Designing a minibinder against the methyltransferase Nep1

The target is the ribosomal RNA small subunit methyltransferase Nep1 from unclassified Thermoplasmata, or possibly one domain of it.

Target sequence: MLTLVLAEAEVERMPAELCHHPAVIAHARQRGKQPRQILLDSNYHHAAMTNLPEGRRRGRPDITHLFLLTALESIVNKQGQLNILIHTRYDELITVHPNTRIMRNYERFLGLLEQLFENHAVPDKKQPLLTLTEDISLKEIIERQHADCIIVLSKDGILVDLPQYLKKIHTKKNNHLLCVIGGFPSGQLHTDLTMITTEKISVYKEMLPVWTVASEILVNYGNMCR

Starting minibinder sequence: SYTREDAAREARRVFGAVAREALAAIEAYFAEAGKLDYDSIYDLLQLARRYRRGAFSEENLLQHIRLAFDGDSERAEALFREIEEFIERSR

Backbone model:
């Protein structure tokens, strides 16, 4: 079984300090919503983000969108072997049912996330495909999974040959692998996972997009389990 | 838009038993600046929770407070010290 955790994902509702900015007001109006109801998105709101702390990192729901499309449509997921978890920069957990189909249209995906933040479940609370839980740390999310191995993907990790590495760590006692991928375009996790991390690894010598790292893990995990 | 009740709920997550005192102090800082606004207070409380959990450096939290007060570094540093004191009292 493979668990993928998209950690410290840069998905957030519009910060209060930006709600008066003309670019934010205009975009909210186009969407028929109040500024606090739309997601921060650097493609639309970069002019408002000039003095925003961590502004080069924030407002990237597109990363989460591509990650979800990649993971949910993977062979590992279709075989019932994948668990997908998203941790946001505000210590929120998004759970994702394996049967979830994410729309390919980005604007509709933003609407889906806006509904999720409003209602804490989509399409509804009785049979949710996505759920939102507030006030849960990245460390607690990971610990609740009771994984046999916890691998953090990072550019500054030990460079490995991923097929050989997975064969080495996959044993009769190590049936549940958990991989942490940063849900941000650059930088490092703010959360210190050292005490619970089995190993920090890199799969390539250069920076890779989040969805590329996810695809490498999914393909090589699936091949190993055959 | 968040209410005072939303902020009180968030303050309990950050400060526990001293949450009522902590929220009142934070409200006073925002009111003194003429910026009392529960959306801003709620956002600050979420960041204070991450700071308490070790998810942020001191500098990161301070930068976020400075944004809330239009770059007023003295006010931001004073409020940061209050937040630290309330965190310690909640232990």
């Amino acid at each position: 079984m493979l668990t993928l955790v998209l950690a410290e994902a840069e998905v957030e509702r519009m910060p209060a300090e930006l709600c008066h900015h003309p670019a934010v007001i205009a975009h909210a109006r186009q969407r028929g919503k109040q500024p606090r109801q739309i997601l921060l998105d650097s493609n639309y709101h970069h002019a408002a983000m000039t003095n925003l702390p961590e502004g080069r990192r924030r407002g990237r729901p597109d990363i989460t969108h591509l990650f979800l499309l990649t993971a949910l449509e993977s062979i590992v997921n279709k075989q019932g072997q994948l668990n997908i978890l998203i941790h946001t920069r505000y210590d929120e957990l998004i759970t994702v049912h394996p049967n979830t189909r994410i729309m390919r249209n980005y604007e509709r995906f933003l609407g889906l996330l806006e509904q999720l933040f409003e209602n804490h479940a989509v399409p509804d609370k009785k049979q949710p495909l996505l759920t939102l839980t507030e006030d849960i740390s990245l460390k607690e999310i990971i610990e609740r999974q009771h994984a046999d191995c916890i691998i953090v993907l990072s550019k500054d990790g030990i460079l490995v040959d991923l097929p050989q590495y997975l064969k080495k760590i996959h044993t009769k006692k190590n049936n549940h692998l958990l991989c942490v991928i940063g849900g941000f375009p650059s930088g490092q996790l703010h959360t210190d996972l050292t005490m619970i991390t089995t190993e920090k690894i890199s799969v390539y010598k250069e920076m890779l997009p989040v969805w590329t790292v996810a695809s490498e893990i999914l393909v090589n995990y699936g091949n190993m389990c055959r | 838009s968040y209410t005072r009740e939303d902020a009180a709920r968030e303050a309990r997550r950050v400060f526990g038993a001293v949450a009522r005192e902590a929220l009142a102090a934070i409200e006073a800082y925002f009111a003194e600046a003429g910026k009392l606004d529960y959306d801003s207070i709620y956002d600050l409380l979420q960041l204070a929770r991450r700071y308490r959990r070790g998810a942020f450096s001191e500098e990161n939290l301070l930068q976020h407070i400075r944004l809330a007060f239009d770059g007023d570094s003295e006010r931001a540093e004073a409020l940061f010290r209050e937040i630290e004191e309330f965190i310690e009292r909640s232990r």

Every structure and binding effect described here is predicted by computer rather than measured.

We begin with H64W, in the binder's fourth helix. Due to this replacement, the predicted interaction is severely undermined. His64 rests against Pro53 in a target loop, whereas with tryptophan no reliable bound arrangement emerges. The larger ring may not fit beside that loop. The starting design remains the current lead.

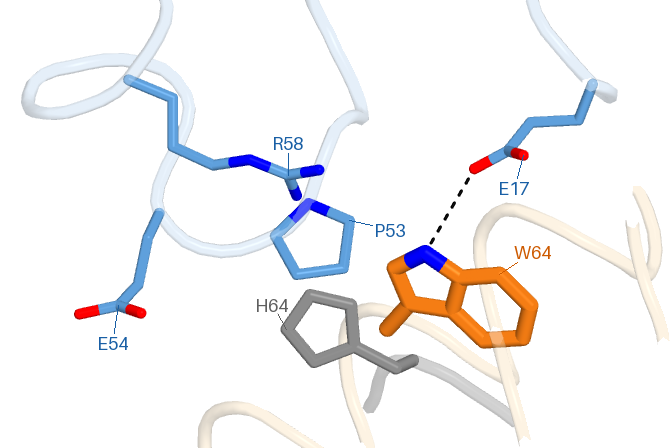
H64W near the target's Glu17, Pro53, Glu54 and Arg58, with the old side chain gray, the new one orange and target residues blue. The close-ups each come from a single predicted structure, whose polar contacts are dashed; a bond that most other predictions lack is treated as absent in the text.

Round two stays on that helix. When A68V is introduced, the modelled complex is much tighter. Ala68 only grazes the target's Glu17, while valine packs against it. Glutamate has a nonpolar stretch beneath its charged tip, and the extra methyl groups plausibly fill a small gap there. This variant becomes the current lead.

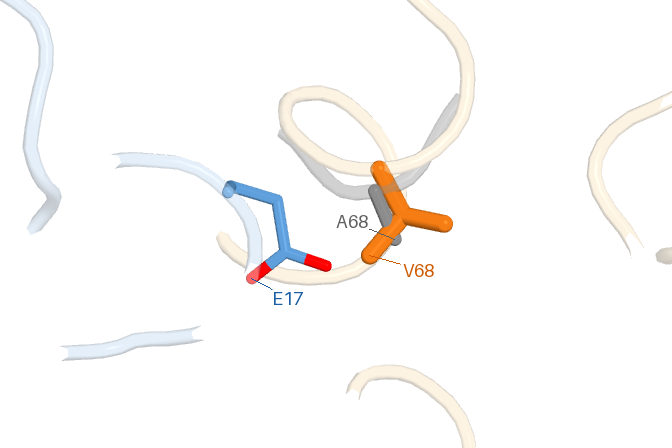
A68V beside the target's Glu17.

In round three, the V68L variant's predicted binding falls far short of the current lead's. Although leucine is larger, it hardly reaches Glu17. Elsewhere, binder Ser40 loses its hydrogen bond to Glu17, and binder Ala55 and Asn60 lose their packing. New contacts, including a salt bridge from binder Arg49 to target Asp91, do not compensate. Valine's compact shape seems to matter more than sheer hydrophobicity, and we keep it.

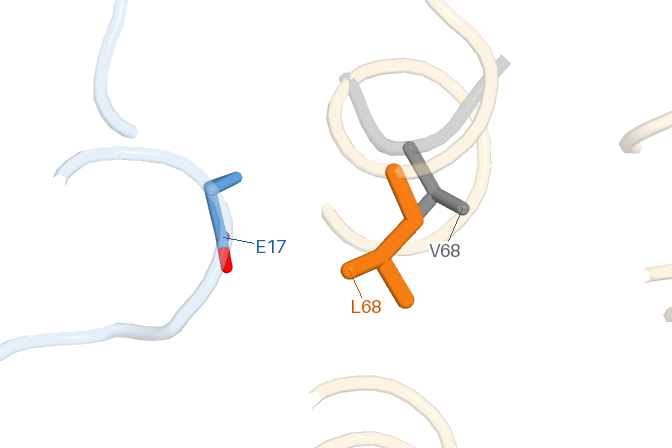
V68L beside the target's Glu17.

Round four moves to the binder's third helix. Due to R50P, the computed interaction is badly weakened. Arg50 forms salt bridges with the target's Glu8 and Asp91, hydrogen bonds to the backbone of Arg89, and packs against Arg89 and Asp91. With proline, the binder finds no convincing placement. Proline cannot supply those polar contacts and may also distort the helix, so Arg50 stays.

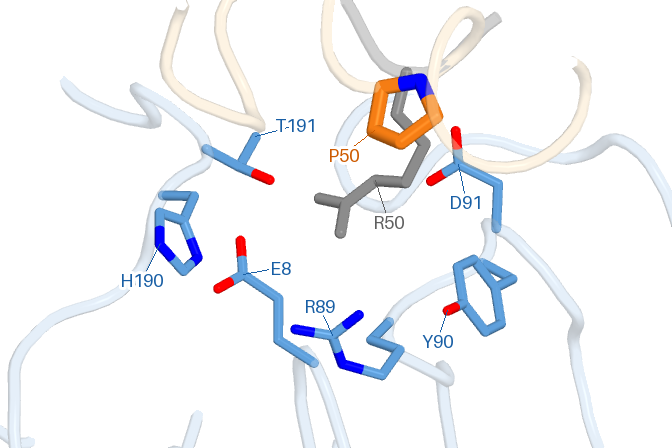
R50P among the target's Glu8, Arg89, Tyr90 and Asp91.

Round five takes us one helical turn further. When R53N is introduced, the predicted complex is far weaker. Arg53 pairs with the target's Asp91 and Asp135 and leans on Ser137. Asparagine is short and neutral, presumably a poor partner for these acids, and the variant has no dependable bound structure. The current lead stands.

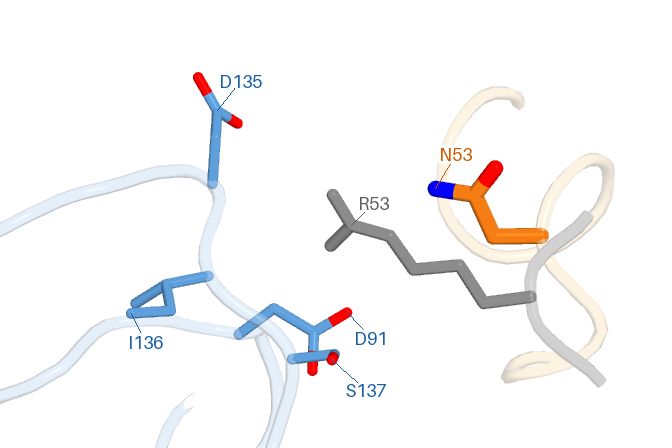
R53N near the target's Asp91, Asp135 and Ser137.

In round six, the N60I variant is expected to bind much less well than the current lead. Asn60, in the fourth helix, lies against target Glu54, but isoleucine makes no lasting contact. Binder Gln46 and Arg49 also let go of target Tyr90, and binder Ala55 leaves Thr191. Such scattered losses suggest that the whole binder shifts, perhaps because a branched hydrocarbon suits this polar spot poorly. We retain asparagine.

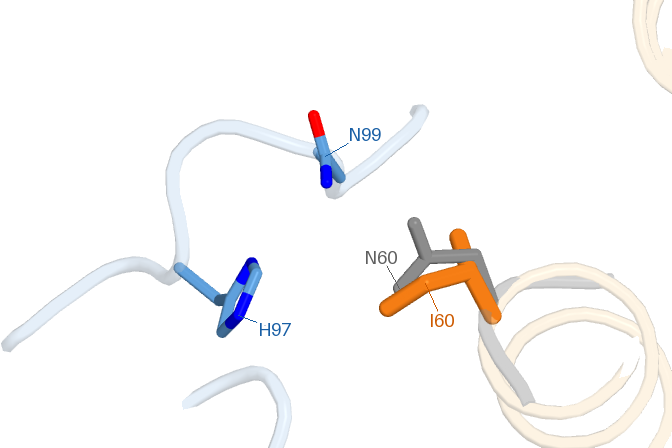
N60I, with the old binder laid onto the new pose, near the target's His97 and Asn99.

Round seven turns to the early part of the third helix. Due to S40A, the modelled interaction is weakened. Ser40 donates a hydrogen bond to target Glu17, while alanine merely brushes Ala16. The replacement removes only a hydroxyl group, so the lost bond is the likely cost, and serine is kept.

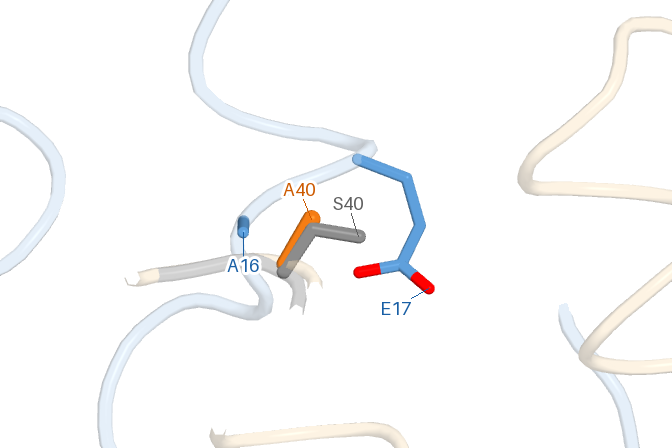
S40A beside the target's Ala16 and Glu17.

For round eight, when R53T is introduced, the computed complex is much weaker. Threonine cannot reproduce the salt bridges from Arg53 to the target's Asp91 and Asp135, and no trustworthy binding position appears. As with asparagine, polarity without length or positive charge seems insufficient, so the arginine remains.

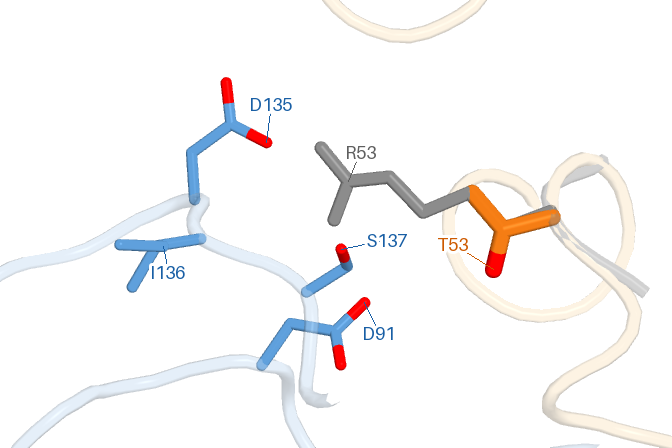
R53T, laid onto the earlier design's pose, near the target's Asp91, Asp135 and Ser137.

In round nine, the D37S variant's predicted binding outperforms the current lead's. Asp37, in the loop before the third helix, only skims target Ala16, and serine has no steady partner on the target, so the contacts do not explain the gain. Removing a negative charge in the neighborhood of target Glu17 might help, but that is conjecture. The new current lead carries Ser37 and Val68.

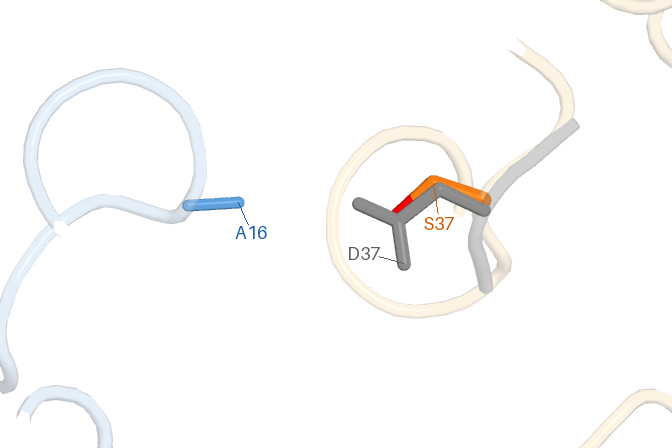
D37S near the target's Ala16.

Round ten tests S40N. Due to this replacement, the predicted interaction suffers heavily. The hydrogen bond from Ser40 to target Glu17 disappears, leaving asparagine in only glancing contact with Ala16 and Glu17, and binder Leu67 comes away from target Pro53. Asparagine can donate hydrogen bonds, but apparently not with the geometry needed here. Taken with the alanine result, this points to a small hydroxyl side chain, and Ser40 stays.

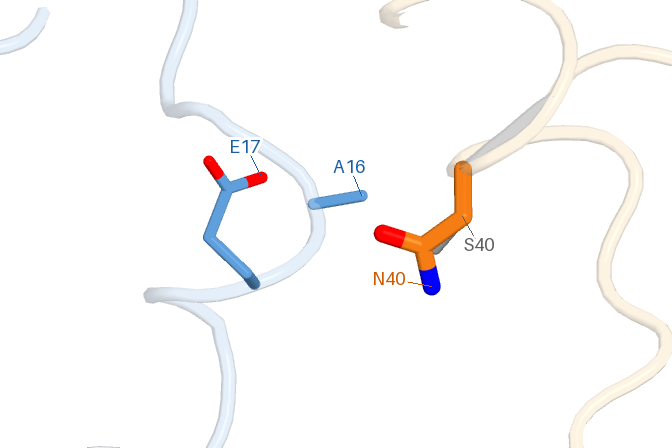
S40N beside the target's Ala16 and Glu17.

Round eleven looks one turn along the helix. When D43E is introduced, the modelled complex is far weaker. Asp43 hydrogen bonds to the backbone of target Ala16 and forms a salt bridge with Arg36, despite sitting near the like-charged Glu17. Glutamate preserves the charge, yet gives no credible bound arrangement. Its extra methylene probably misplaces the carboxylate in a spot with little tolerance. We keep aspartate.

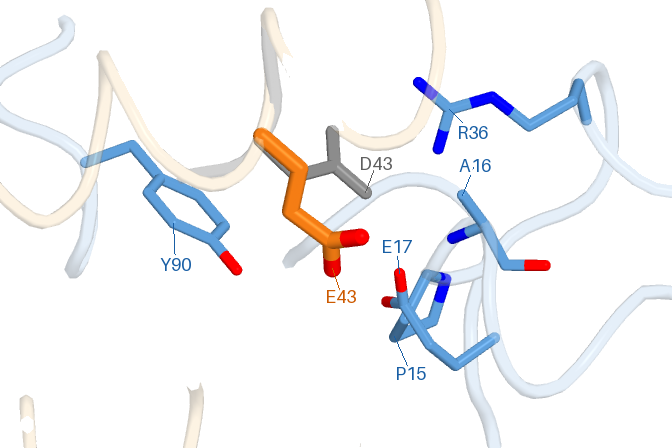
D43E, laid onto the earlier design's pose, near the target's Ala16, Glu17 and Arg36.

In round twelve, the Q63H variant's computed binding lags far behind the current lead's. Gln63, in the fourth helix, lies against target Pro53. Histidine keeps that contact and adds both packing and a backbone hydrogen bond with Asn51. However, binder Arg49 loses its bond to the Tyr90 backbone, while binder Arg50 loses its salt bridge to Glu8 and its packing on Asp91, and sits close to the like-charged Arg89. The local gain seems to come at the third helix's expense, so glutamine remains.

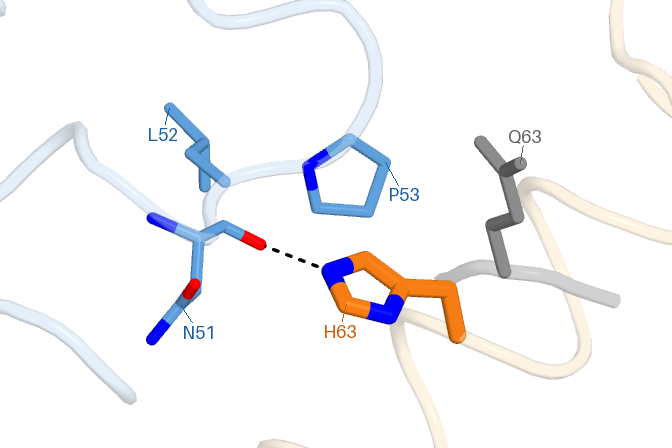
Q63H beside the target's Asn51, Leu52 and Pro53.

Round thirteen combines two replacements in the fourth helix. Due to H64F+V68E, the predicted interaction is sharply undermined. In the current lead, His64 lightly touches the target's Glu17 and Pro53, and Val68 packs against Glu17. The variant cannot be placed with confidence. Glu68 could repel Glu17, and phenylalanine may be awkward where tryptophan also fared poorly, but we cannot separate their effects. Neither is adopted.

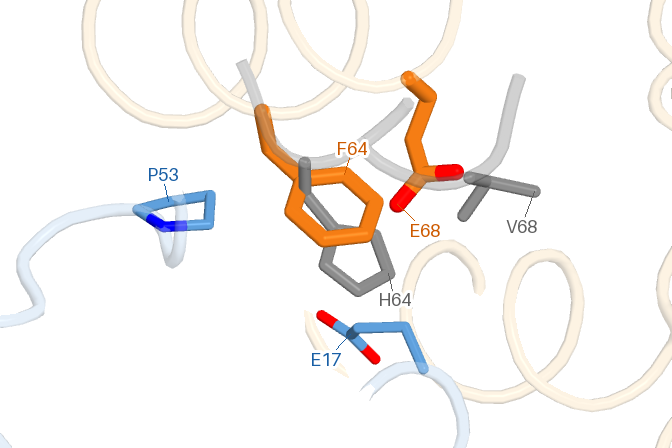
H64F+V68E near the target's Glu17 and Pro53.

In round fourteen, when R50A is introduced, the complex is expected to be much weaker. Alanine gives up the bonds from Arg50 to the target's Glu8, Asp91 and Arg89 and finds no stable contact. The binder gains contacts around target Asn51 and Pro53, while its Ala55 and Leu67 lose packing. Because alanine suits helices well, helix distortion alone is unlikely to explain the proline result. The arginine side chain itself appears important, and it stays.

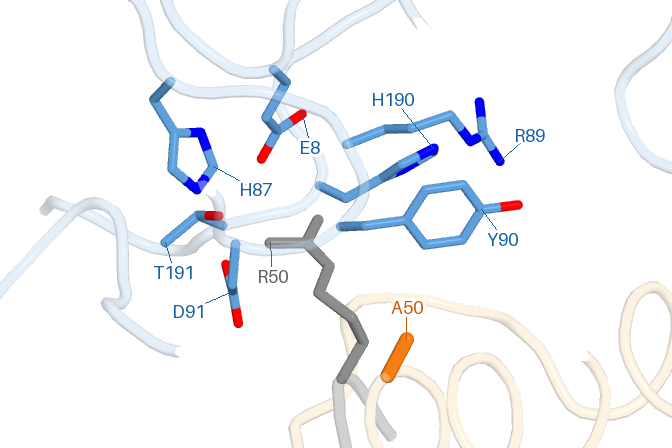
R50A among the target's Glu8, Arg89, Tyr90 and Asp91.

In round fifteen, the R49I+R50I variant's modelled binding greatly underperforms the current lead's. Arg49, in the third helix, hydrogen bonds to the backbone of target Tyr90, and both packs against and pairs with Asp135. Isoleucines can replace neither these polar bonds nor those of Arg50, and no reliable complex emerges. Since losing Arg50 is already costly, this round cannot tell us how much Arg49 contributes. Both arginines are retained.

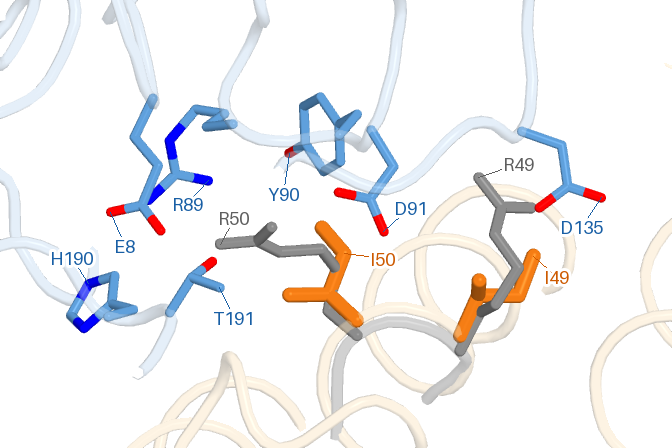
R49I+R50I, laid onto the earlier design's pose, near the target's Glu8, Arg89, Tyr90, Asp91 and Asp135.

Round sixteen tries Y42K, also in the third helix. With this replacement, the predicted interaction is essentially undisturbed. Tyr42 scarcely meets target Glu134, whereas lysine forms a salt bridge with it, and binder Asp39 gains a backbone hydrogen bond to target Arg36. The new ion pair may only just repay the cost of shedding water and restraining a flexible side chain. The current lead keeps its tyrosine.

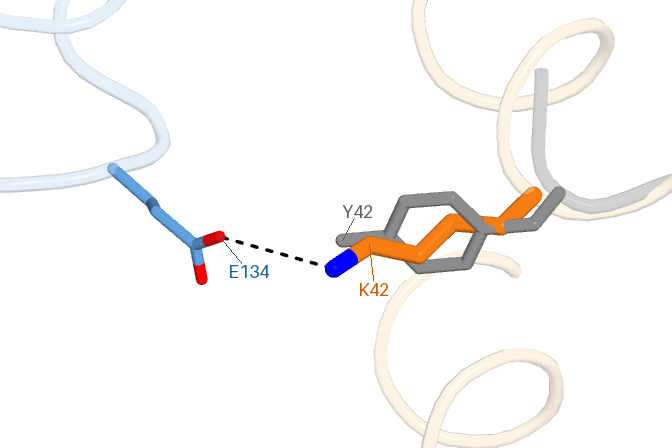
Y42K beside the target's Glu134.

In round seventeen, when R53L is introduced, the computed complex is far weaker. Leucine loses the salt bridges to the target's Asp91 and Asp135 and holds no steady contact. Binder Arg49 picks up Asp91 but releases the Tyr90 backbone, and binder Tyr2 and Arg13 lose their hold on target Arg36 and Glu134, respectively. Asparagine, threonine and leucine all lack arginine's charge and reach, which probably explains their shared outcome. Arg53 is kept.

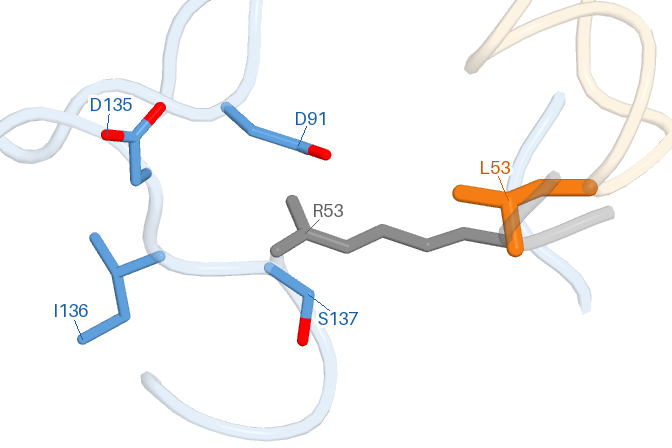
R53L near the target's Asp91, Asp135 and Ser137.

In round eighteen, the L47E+A55K variant's predicted binding surpasses the current lead's. Leu47, in the third helix, simply packs against target Tyr90. Glutamate keeps that packing, hydrogen bonds to Tyr90, and forms salt bridges with the target's Arg58 and Arg89. In the following binder loop, Ala55 rests on target Thr191, and lysine extends this contact to His190. Meanwhile, binder Arg50 trades Glu8 for Glu54 as its partner and no longer packs on Asp91. Placing an acid by the target's arginines makes chemical sense, but neither replacement is tested alone, so the credit is shared. Both are carried forward.

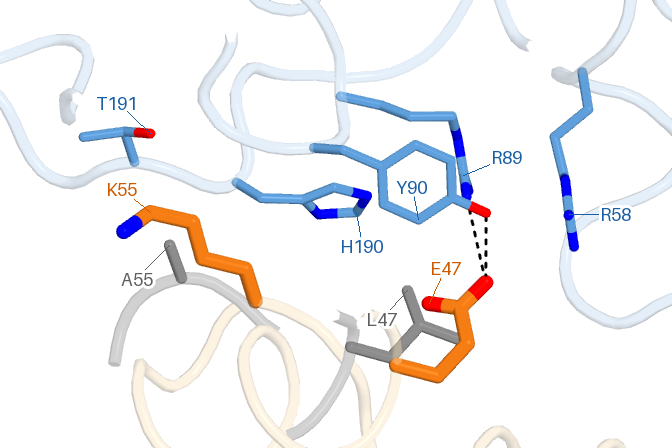
L47E+A55K near the target's Arg58, Arg89, Tyr90, His190 and Thr191.

That gives us the best design overall, combining D37S+L47E+A55K+A68V. It has a confidently modelled interface and is predicted to bind far better than the starting design.

Final minibinder sequence: SYTREDAAREARRVFGAVAREALAAIEAYFAEAGKLSYDSIYDLLQEARRYRRGKFSEENLLQHIRLVFDGDSERAEALFREIEEFIERSR

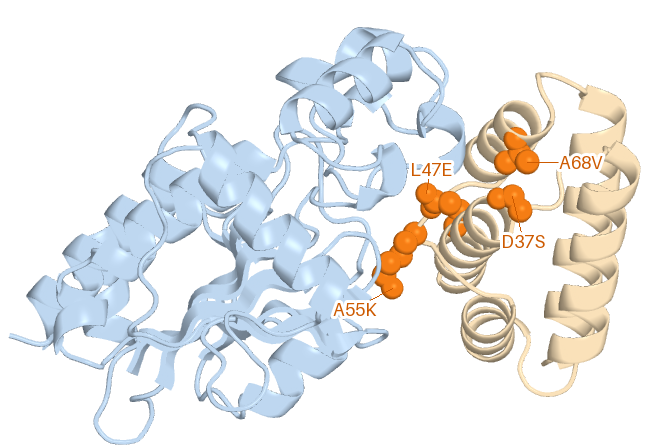
The whole final complex, with the target pale blue, the binder pale orange and side chains that differ from the start as orange spheres.

So what does this target want? The predictions favor a binder whose third helix matches the target's charges closely. They favor arginine at binder position 53, facing Asp91 and Asp135, and at position 50, bonding to the Arg89 backbone and a nearby acid. Binder Arg49 and Arg13 also engage the acidic patch, though neither is tested alone. Earlier in the helix, short polar side chains are preferred, with Ser40 bonding to target Glu17 and Asp43 to target Ala16 and Arg36. Binder Glu47, facing Arg58, Arg89 and Tyr90, is favored together with Lys55, and serine is preferred to aspartate at position 37.

On the fourth helix, the predictions favor compact valine at position 68 against target Glu17, with Asn60, Gln63 and His64 retained near the target's Pro53 loop. They argue against neutral replacements for Arg50 or Arg53, against longer side chains at positions 40, 43 and 68, and against a bulky ring at position 64. Finally, they favor judging each new contact by its effect on the whole interface, since an added hydrogen bond or salt bridge can leave predicted binding unchanged or come with larger losses elsewhere.